# Side-chain replacements in a minibinder against UPF0260 protein CMQ38_10240

Target, the gammaproteobacterial UPF0260 protein CMQ38_10240: MANEMNKTEAFWKTTALESMSREQWESLCDGCGKCCLHKLEDEDSGEIAYTRVICRYFEESSCRCQVYSERKKRVPDCVVLRPDNLQSLPWMPETCAYRLLYEGKDLPAWHPLLTGDHQAIHEAGNTVTGKVISEEFVHEDGFEEHVVKWVN

Starting binder: QKKRRLRRVDALNKRFIVIFIDKDGNEYEYEFKAHSAKNAQNFIKWLTKRAERKGDEYVLRINGEVFYFVGYRIFDIDKEEFVEFYRFKR

Modelled complex:
Amino acid sequence: MANEMNKTEAFWKTTALESMSREQWESLCDGCGKCCLHKLEDEDSGEIAYTRVICRYFEESSCRCQVYSERKKRVPDCVVLRPDNLQSLPWMPETCAYRLLYEGKDLPAWHPLLTGDHQAIHEAGNTVTGKVISEEFVHEDGFEEHVVKWVN
Amino acid sequence: QKKRRLRRVDALNKRFIVIFIDKDGNEYEYEFKAHSAKNAQNFIKWLTKRAERKGDEYVLRINGEVFYFVGYRIFDIDKEEFVEFYRFKR
Repeated sequence: MANEMNKTEAFWKTTALESMSREQWESLCDGCGKCCLHKLEDEDSGEIAYTRVICRYFEESSCRCQVYSERKKRVPDCVVLRPDNLQSLPWMPETCAYRLLYEGKDLPAWHPLLTGDHQAIHEAGNTVTGKVISEEFVHEDGFEEHVVKWVN
Repeated sequence: QKKRRLRRVDALNKRFIVIFIDKDGNEYEYEFKAHSAKNAQNFIKWLTKRAERKGDEYVLRINGEVFYFVGYRIFDIDKEEFVEFYRFKR
């Protein structure tokens, strides 16, 4: 029986996050869109509550940021994960590949790197598609009513 | 109902130092950003939960840098005040 070591070794199992190439790093994103959701923090406990309110630049049909290369310029509060700023990982959803790998966990079975199929995550129901409202339609004091529990 | 104070999460723009303290009392600093003192505390707690036990110390790797420690302190650079001190049991 051939084992995993006789096939092309999956880079995410053997390469530390901080040592990944740009191409390897970018391929970890599953396109779930959850990182573009607005989040609230409990001031007493520091726990994060996700809302269904999403950044105005998020394109729901493609699950992509419309201004990706200019994220910090267009959205100063955008949390942009880089190999050198992993302090954002505790905020990320439990299904985020960057968080999972940092915690020593496997990628979910529907992940594009495992399936080769960018639609598998949608079929698994793990994207924000169809579940969100743009920040454009929510008053600054109205975010709390949009807190949801489906973001893992 | 419940008194839950929720605020929107800001960018990681406030500066903090975690000071790791080894078994001999030596201090080693790591600067990081967080959006609040509570966020900084939770980040370090989350990070140190993953530390390996090695003898009488814990060991942790952050961006290729290795820290040996029995405890830590967190300092808020902008407010010039400590926000936490923690010593691990044995």

All structures and binding outcomes here were predicted by computation, and none was tested experimentally.

## Step 1: R5->Y + F43->L

Binder R5 shared a backbone hydrogen bond with target E43 and a salt bridge with D44. Binder F43 lay against target L86, Q87 and P90.

Following these replacements, the complex was predicted to be less stable, and the starting binder remained the working design. No reliable binding arrangement emerged. Removing a positive charge beside two acidic residues may have hurt, but either replacement could have been responsible.

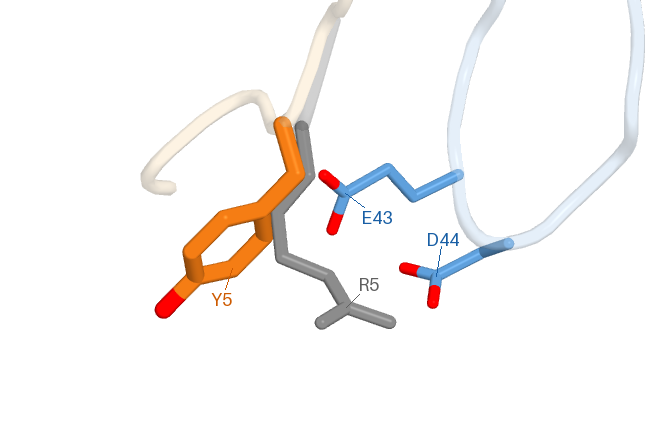
R5->Y beside target E43 and D44, with the old side chain gray, the new one orange and target residues blue. Each close-up shows one of several predicted models, with close polar atoms joined by dashes; a bond that most other predictions lack is treated as absent in the text.

## Step 2: N39->Q + R50->I

Binder N39 touched target W91. Binder R50 rested against target Y102 and E103, hydrogen-bonding to the Y102 backbone.

According to the model, the pair likely enhanced binding, and it entered the working design. Q39 still met W91, while I50 kept both neighbors without the hydrogen bond. Binder H35 gained a hydrogen bond to target E41, and binder R61 a backbone one to Y102. Compact, nonpolar isoleucine may have suited the tyrosine ring, though its contribution was not isolated.

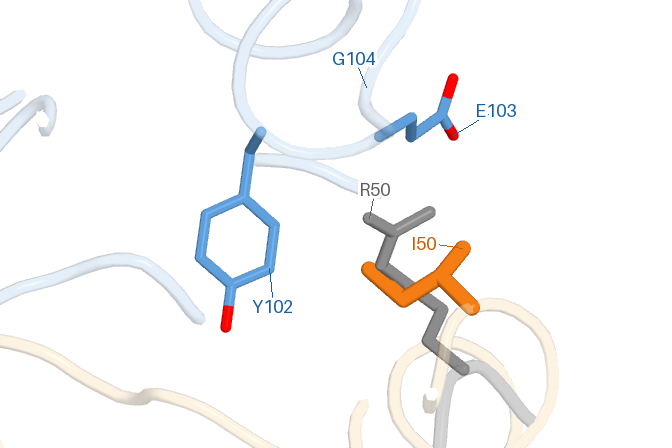
R50->I beside target Y102, E103 and G104.

## Step 3: K3->L + Y30->I + K33->E

Binder K3 and Y30 had no lasting hold on the target, while K33 made a backbone hydrogen bond to target Q87.

For this variant, the predicted strength of binding shrank, and it was set aside. L3 and I30 made no lasting contacts either, and E33 only grazed Q87. Binder R61 lost its salt bridge to target E18 and its bond to Y102. These losses suggested a shift in how the binder sat.

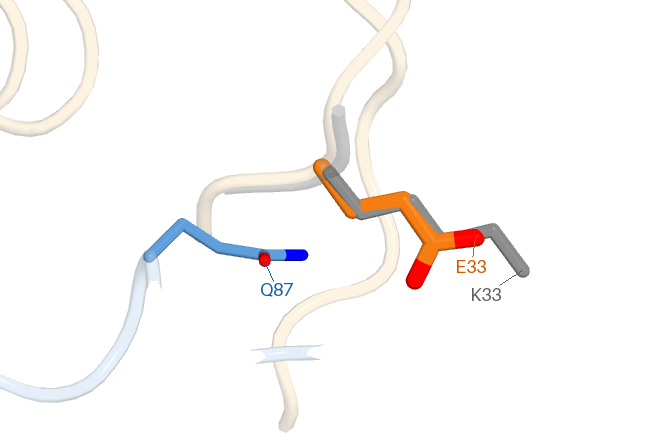
K33->E beside target Q87.

## Step 4: K3->L + I62->L

Binder K3 lay outside the interface, and I62 only brushed target L86 and Y102.

There was reason to expect binding to be neither stronger nor weaker, so the working design stood. L3 stayed uninvolved and L62 brushed Y102 alone, a small change at the margin. The tolerance of K3->L here pointed to the other two replacements as likelier causes of the decline in step 3.

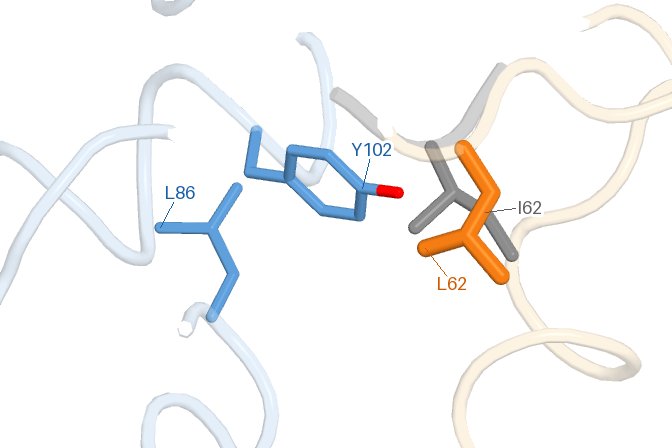
I62->L beside target L86 and Y102.

## Step 5: R4->K + R61->Q

Binder R4 formed a salt bridge with target D42. Binder R61 formed another with target E18, plus a backbone hydrogen bond to Y102.

With both replacements introduced, binding was expected to weaken, and neither was kept. Q61 preserved the backbone bond, but both salt bridges disappeared, plausibly explaining the result. K4 merely skimmed target D42 and E144: lysine has arginine's charge but lacks its reach and broad hydrogen-bonding head.

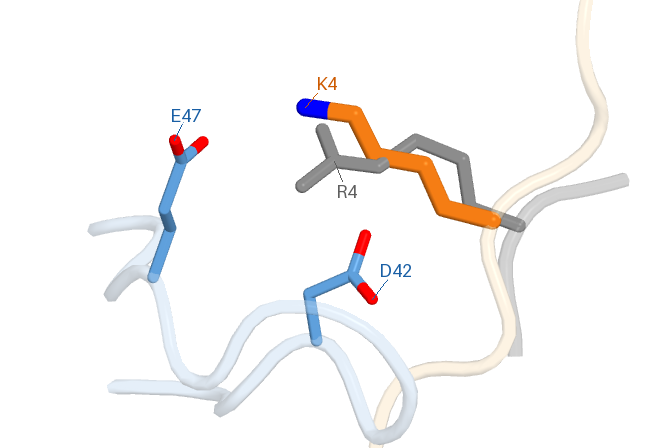
R4->K beside target D42 and E47.

## Step 6: R8->Q + F43->Y

Binder R8 leaned on target L40 and F143, and binder F43 on target L86, Q87 and P90.

Predicted binding after these replacements was far weaker, and they were discarded. Q8 retained both neighbors, whereas Y43 lost L86, and binder R61 lost its salt bridge to target E18. The added hydroxyl may have been hard to accommodate at position 43, but the contacts did not explain so large a drop.

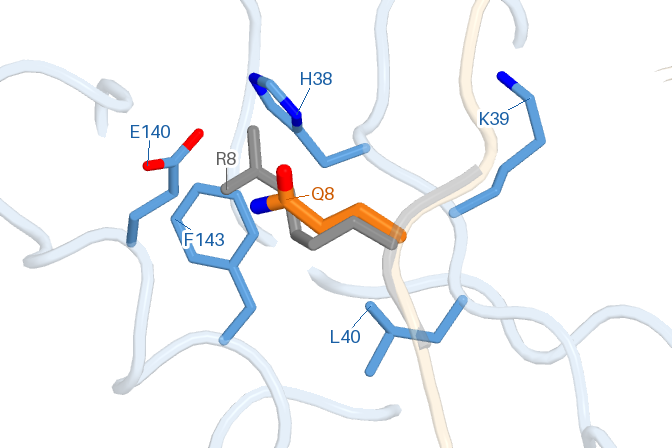
R8->Q beside target L40 and F143.

## Step 7: K2->R + A11->K + L60->N

Binder A11 sat against target D77 and made a backbone hydrogen bond to it. Binder K2 and L60 had no persistent contacts.

Following the three replacements, the modelled complex was less stable, leaving the working design unchanged. K11 touched D77 but lost the hydrogen bond and gained no salt bridge, despite their opposite charges. R2 and N60 only grazed target D44 and Y102, respectively, and binder R61 lost its bond to Y102. Polar asparagine might also have unsettled the binder strand at position 60.

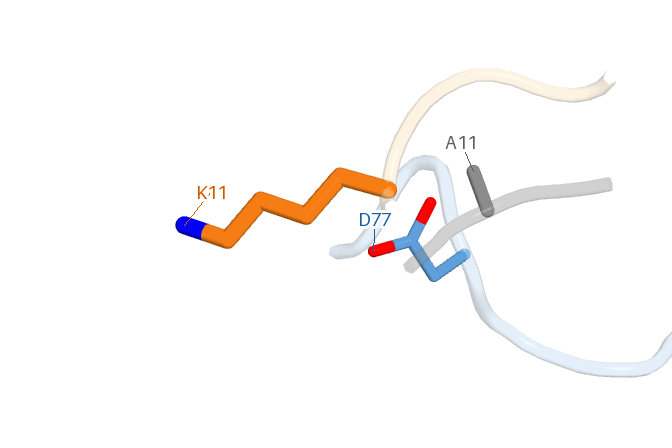
A11->K beside target D77, with the old binder laid onto the new pose.

## Step 8: H35->F + F43->S + K54->N

Binder H35 hydrogen-bonded to target E41 and touched W91. Binder F43 still met target L86, Q87 and P90, while K54 lay outside the interface.

The model indicated that this combination likely enhanced binding, and all three replacements were carried forward. F35 settled against target I48 and W91, and S43 hydrogen-bonded to the target S88 backbone while staying beside P90. N54 remained uninvolved. Binder Y30 gained a hydrogen bond to target Q87, and binder L12 moved from W91 to V79.

Serine could bond to the target backbone from close range, unlike the larger leucine and tyrosine tried earlier. This suggested a preference for a small polar residue, although position 43 never changed alone.

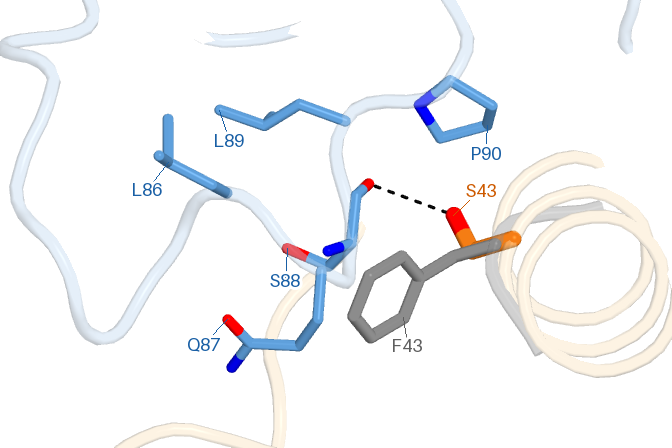
F43->S beside target L86, Q87, S88, L89 and P90.

## Step 9: R4->Q + R7->E + N42->R

Binder R4 and R7 formed salt bridges with target D42 and E41, respectively. Binder N42 hydrogen-bonded to the backbone of target S45 and G46.

For this variant, computed binding strength fell, and it was dropped. Both salt bridges vanished, and E7, though still bonded to the E41 backbone, placed a negative charge near target E43. R42 kept only the S45 hydrogen bond. Poorer charge matching along this acidic stretch was the likeliest explanation.

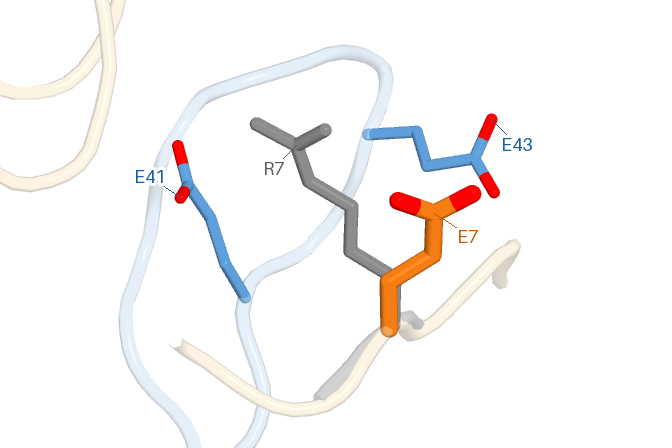
R7->E beside target E41 and E43.

## Step 10: D10->M + E57->D + I62->L

Binder D10 grazed target D77, binder E57 made no lasting contact, and binder I62 rested on target Q87.

Binding was expected to be about as strong as before, so the working design was retained. M10 and D57 were as peripheral as their predecessors, and L62 only brushed target Y102. Binder Y30 and S43 lost hydrogen bonds, but binder A11, L12 and F32 gained contacts with target D77, W91 and Q87, respectively, perhaps compensating.

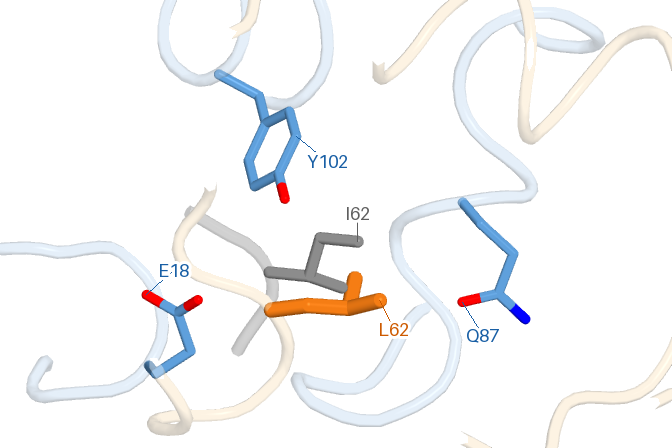
I62->L beside target E18, Q87 and Y102.

## Step 11: Y30->E + I50->Y

Binder Y30 hydrogen-bonded to target Q87 and the D84 backbone. Binder I50 lay against target Y102 and E103.

With this pair introduced, binding was predicted to weaken, and the pair was not adopted. E30 lost both hydrogen bonds. Y50 gained one to E103 but left Y102, and binder R61 lost its salt bridge to target E18. The new bond apparently could not repay these losses.

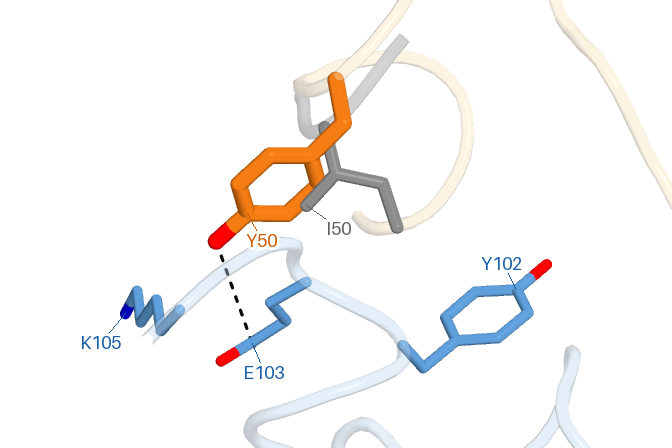
I50->Y beside target Y102, E103 and K105.

## Step 12: L12->F + I50->H

Binder L12 touched target V79 and L89, while binder I50 covered target Y102 and E103.

Modelled binding after these replacements was much weaker, and the working design stayed as it was. F12 exchanged L89 for target W91, H50 kept both neighbors, and binder Y30 lost target Q87. Rigid rings may have fitted less well than branched aliphatic side chains, consistent with step 11, but the contacts left the size of the decline unexplained.

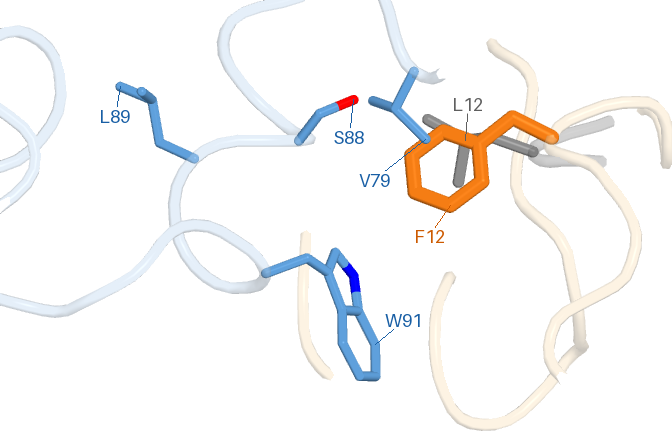
L12->F beside target V79, S88, L89 and W91.

## Step 13: L12->K + L47->I

Binder L12 met target V79 and L89, and binder L47 met target Q87 and Y102.

Following these replacements, the complex was predicted to be equally stable, and they were not carried forward. I47 preserved both contacts, whereas K12 had no lasting partner. The leucine contacts at position 12 therefore seemed dispensable. If phenylalanine had hurt there, crowding was a likelier cause than the loss of leucine.

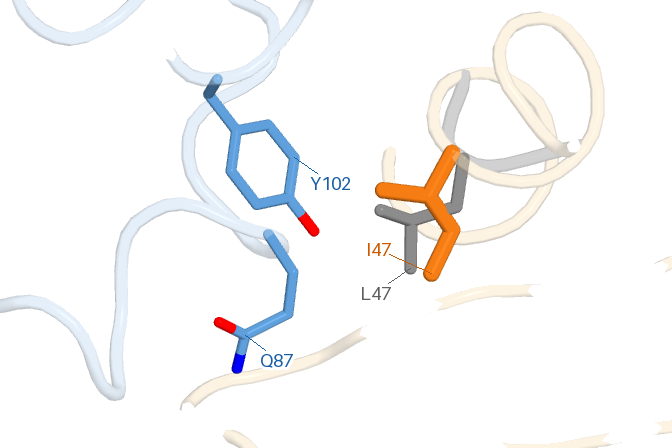
L47->I beside target Q87 and Y102.

## Step 14: R8->L + K33->T

Binder R8 lay against target L40 and F143, and binder K33 made a backbone hydrogen bond to target S88.

By the model's account, the pair likely had no appreciable effect on binding, so the working design stood. L8 and T33 preserved those contacts. Leucine could presumably stand in for arginine's hydrocarbon stem, and the backbone bond did not require lysine. Position 8 thus appeared not to need a charge, casting more suspicion on F43->Y in step 6.

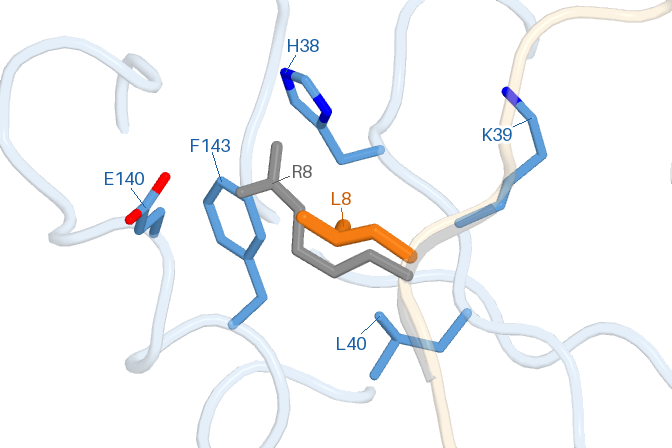
R8->L beside target L40 and F143.

## Step 15: F35->Q + L47->E

Binder F35 rested against target I48 and W91, and binder L47 against target Q87 and Y102.

For this variant, the predicted strength of binding grew, and it became the working design. Q35 hydrogen-bonded to W91, and E47 to Y102 while still lying against it. Binder L12 gained target N85 and S88, and target Q87 exchanged binder Y30 for F32. Tryptophan's ring NH and tyrosine's hydroxyl can both donate hydrogen bonds, so supplying acceptors may have helped more than nonpolar contact alone.

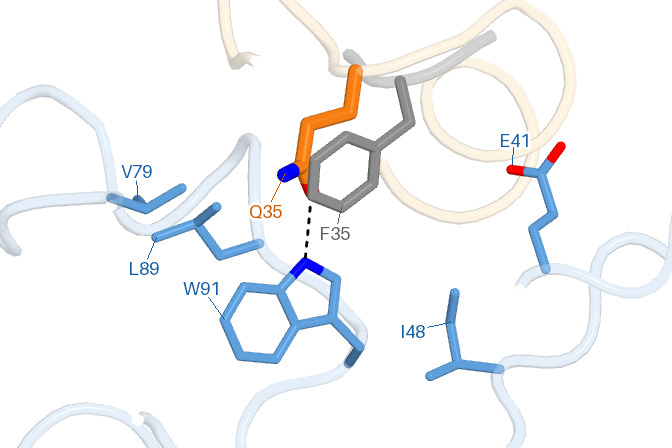
F35->Q beside target E41, I48, V79, L89 and W91.

## Step 16: Y30->I + Q35->F + V83->I

Binder Y30 now only grazed target Q87, binder Q35 hydrogen-bonded to target W91, and binder V83 lay outside the interface.

There was reason to expect far weaker binding, and the variant was set aside. F35 touched target V79 and W91 without the hydrogen bond, and neither isoleucine engaged the target. Binder K38 also lost its bond to the target D44 backbone. Phenylalanine had been acceptable in step 8, so glutamine's apparent advantage may have depended on its surroundings. Y30->I, also present in step 3, was another suspect.

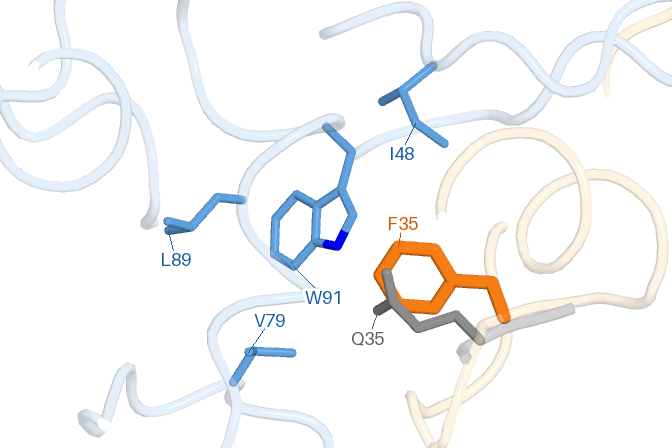
Q35->F beside target I48, V79, L89 and W91.

## Step 17: F32->I + K33->E + L60->N

Binder F32 touched target Q87, binder K33 made a backbone hydrogen bond to target S88, and binder L60 had no lasting contact.

With these replacements introduced, binding was expected to weaken, and none was kept. E33 preserved the backbone bond and N60 stayed uninvolved, but I32 lost Q87, and binder N63 lost its hold on target D84. Loosening at this edge may have outweighed new contacts made by binder W46 and R53. K33->E and L60->N had each appeared in an earlier decline, though never alone.

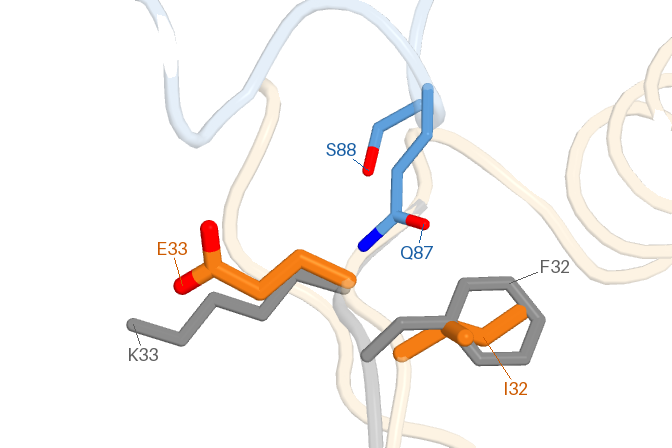
K33->E and F32->I beside target Q87 and S88.

## Step 18: R5->K + R7->F + Q35->M

Binder R5 formed salt bridges with target E43 and D44, and R7 with E41. Their backbones paired with E43 and E41, respectively. Binder Q35 hydrogen-bonded to target W91.

Predicted binding after these replacements was far weaker, and they were discarded. The strand pairing slipped by two residues: K5 now bonded to E41, and F7 to target K39, displacing binder V9. Although F7 touched target L40, I48 and W91, the salt bridges were gone and M35 only skimmed W91. The arginines had probably helped hold the strand in register.

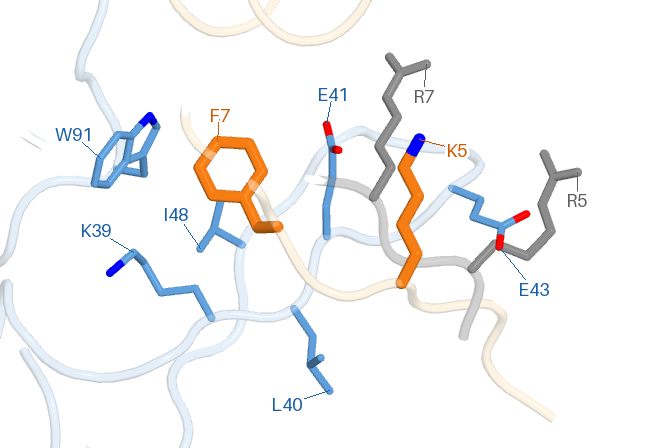
R7->F and R5->K beside target K39, L40, E41, E43, I48 and W91, with the old binder laid onto the new pose.

## The resulting design

The best design came from step 15 and carried H35->Q + N39->Q + F43->S + L47->E + R50->I + K54->N. Its interface was modelled with confidence, and its predicted binding was far better than that of the starting binder.

Final binder: QKKRRLRRVDALNKRFIVIFIDKDGNEYEYEFKAQSAKQAQNSIKWETKIAERNGDEYVLRINGEVFYFVGYRIFDIDKEEFVEFYRFKR

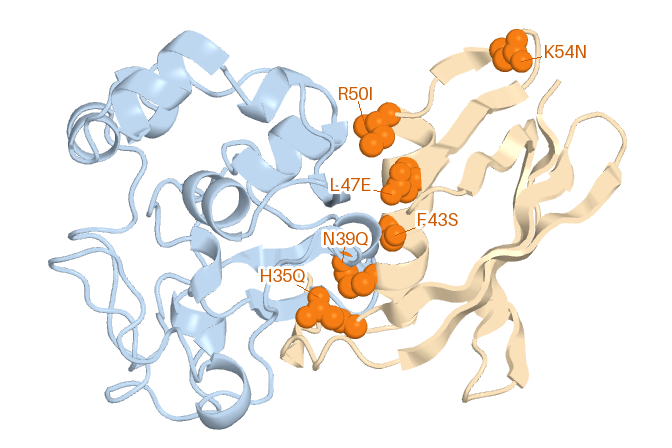
The final complex, with the target pale blue, the binder pale orange and side chains that differ from the start as orange spheres.

## What the predictions favored

Along target K39 to D44, the predictions favored a paired binder strand with arginines at positions 4, 5 and 7 facing the acidic side chains. Binder L6 covered target L40, while position 8 accepted either arginine or leucine.

Around the binder helix, they favored well-placed polar groups: Q35 for target W91, Q39 for E41 and the G46 backbone, a small S43 for Q87, and E47 for Y102. Binder W46, never varied, spanned target P90, M92, Y102 and E103, with the aliphatic I50 beside it.

The choices to avoid were replacing the three salt-bridging arginines, even with lysine, putting leucine or tyrosine at binder position 43, and putting rings at 12 or 50. Replacing Y30, or introducing E33 or N60, also accompanied weaker predicted binding. Because every step combined replacements, these preferences remained inferences about individual positions.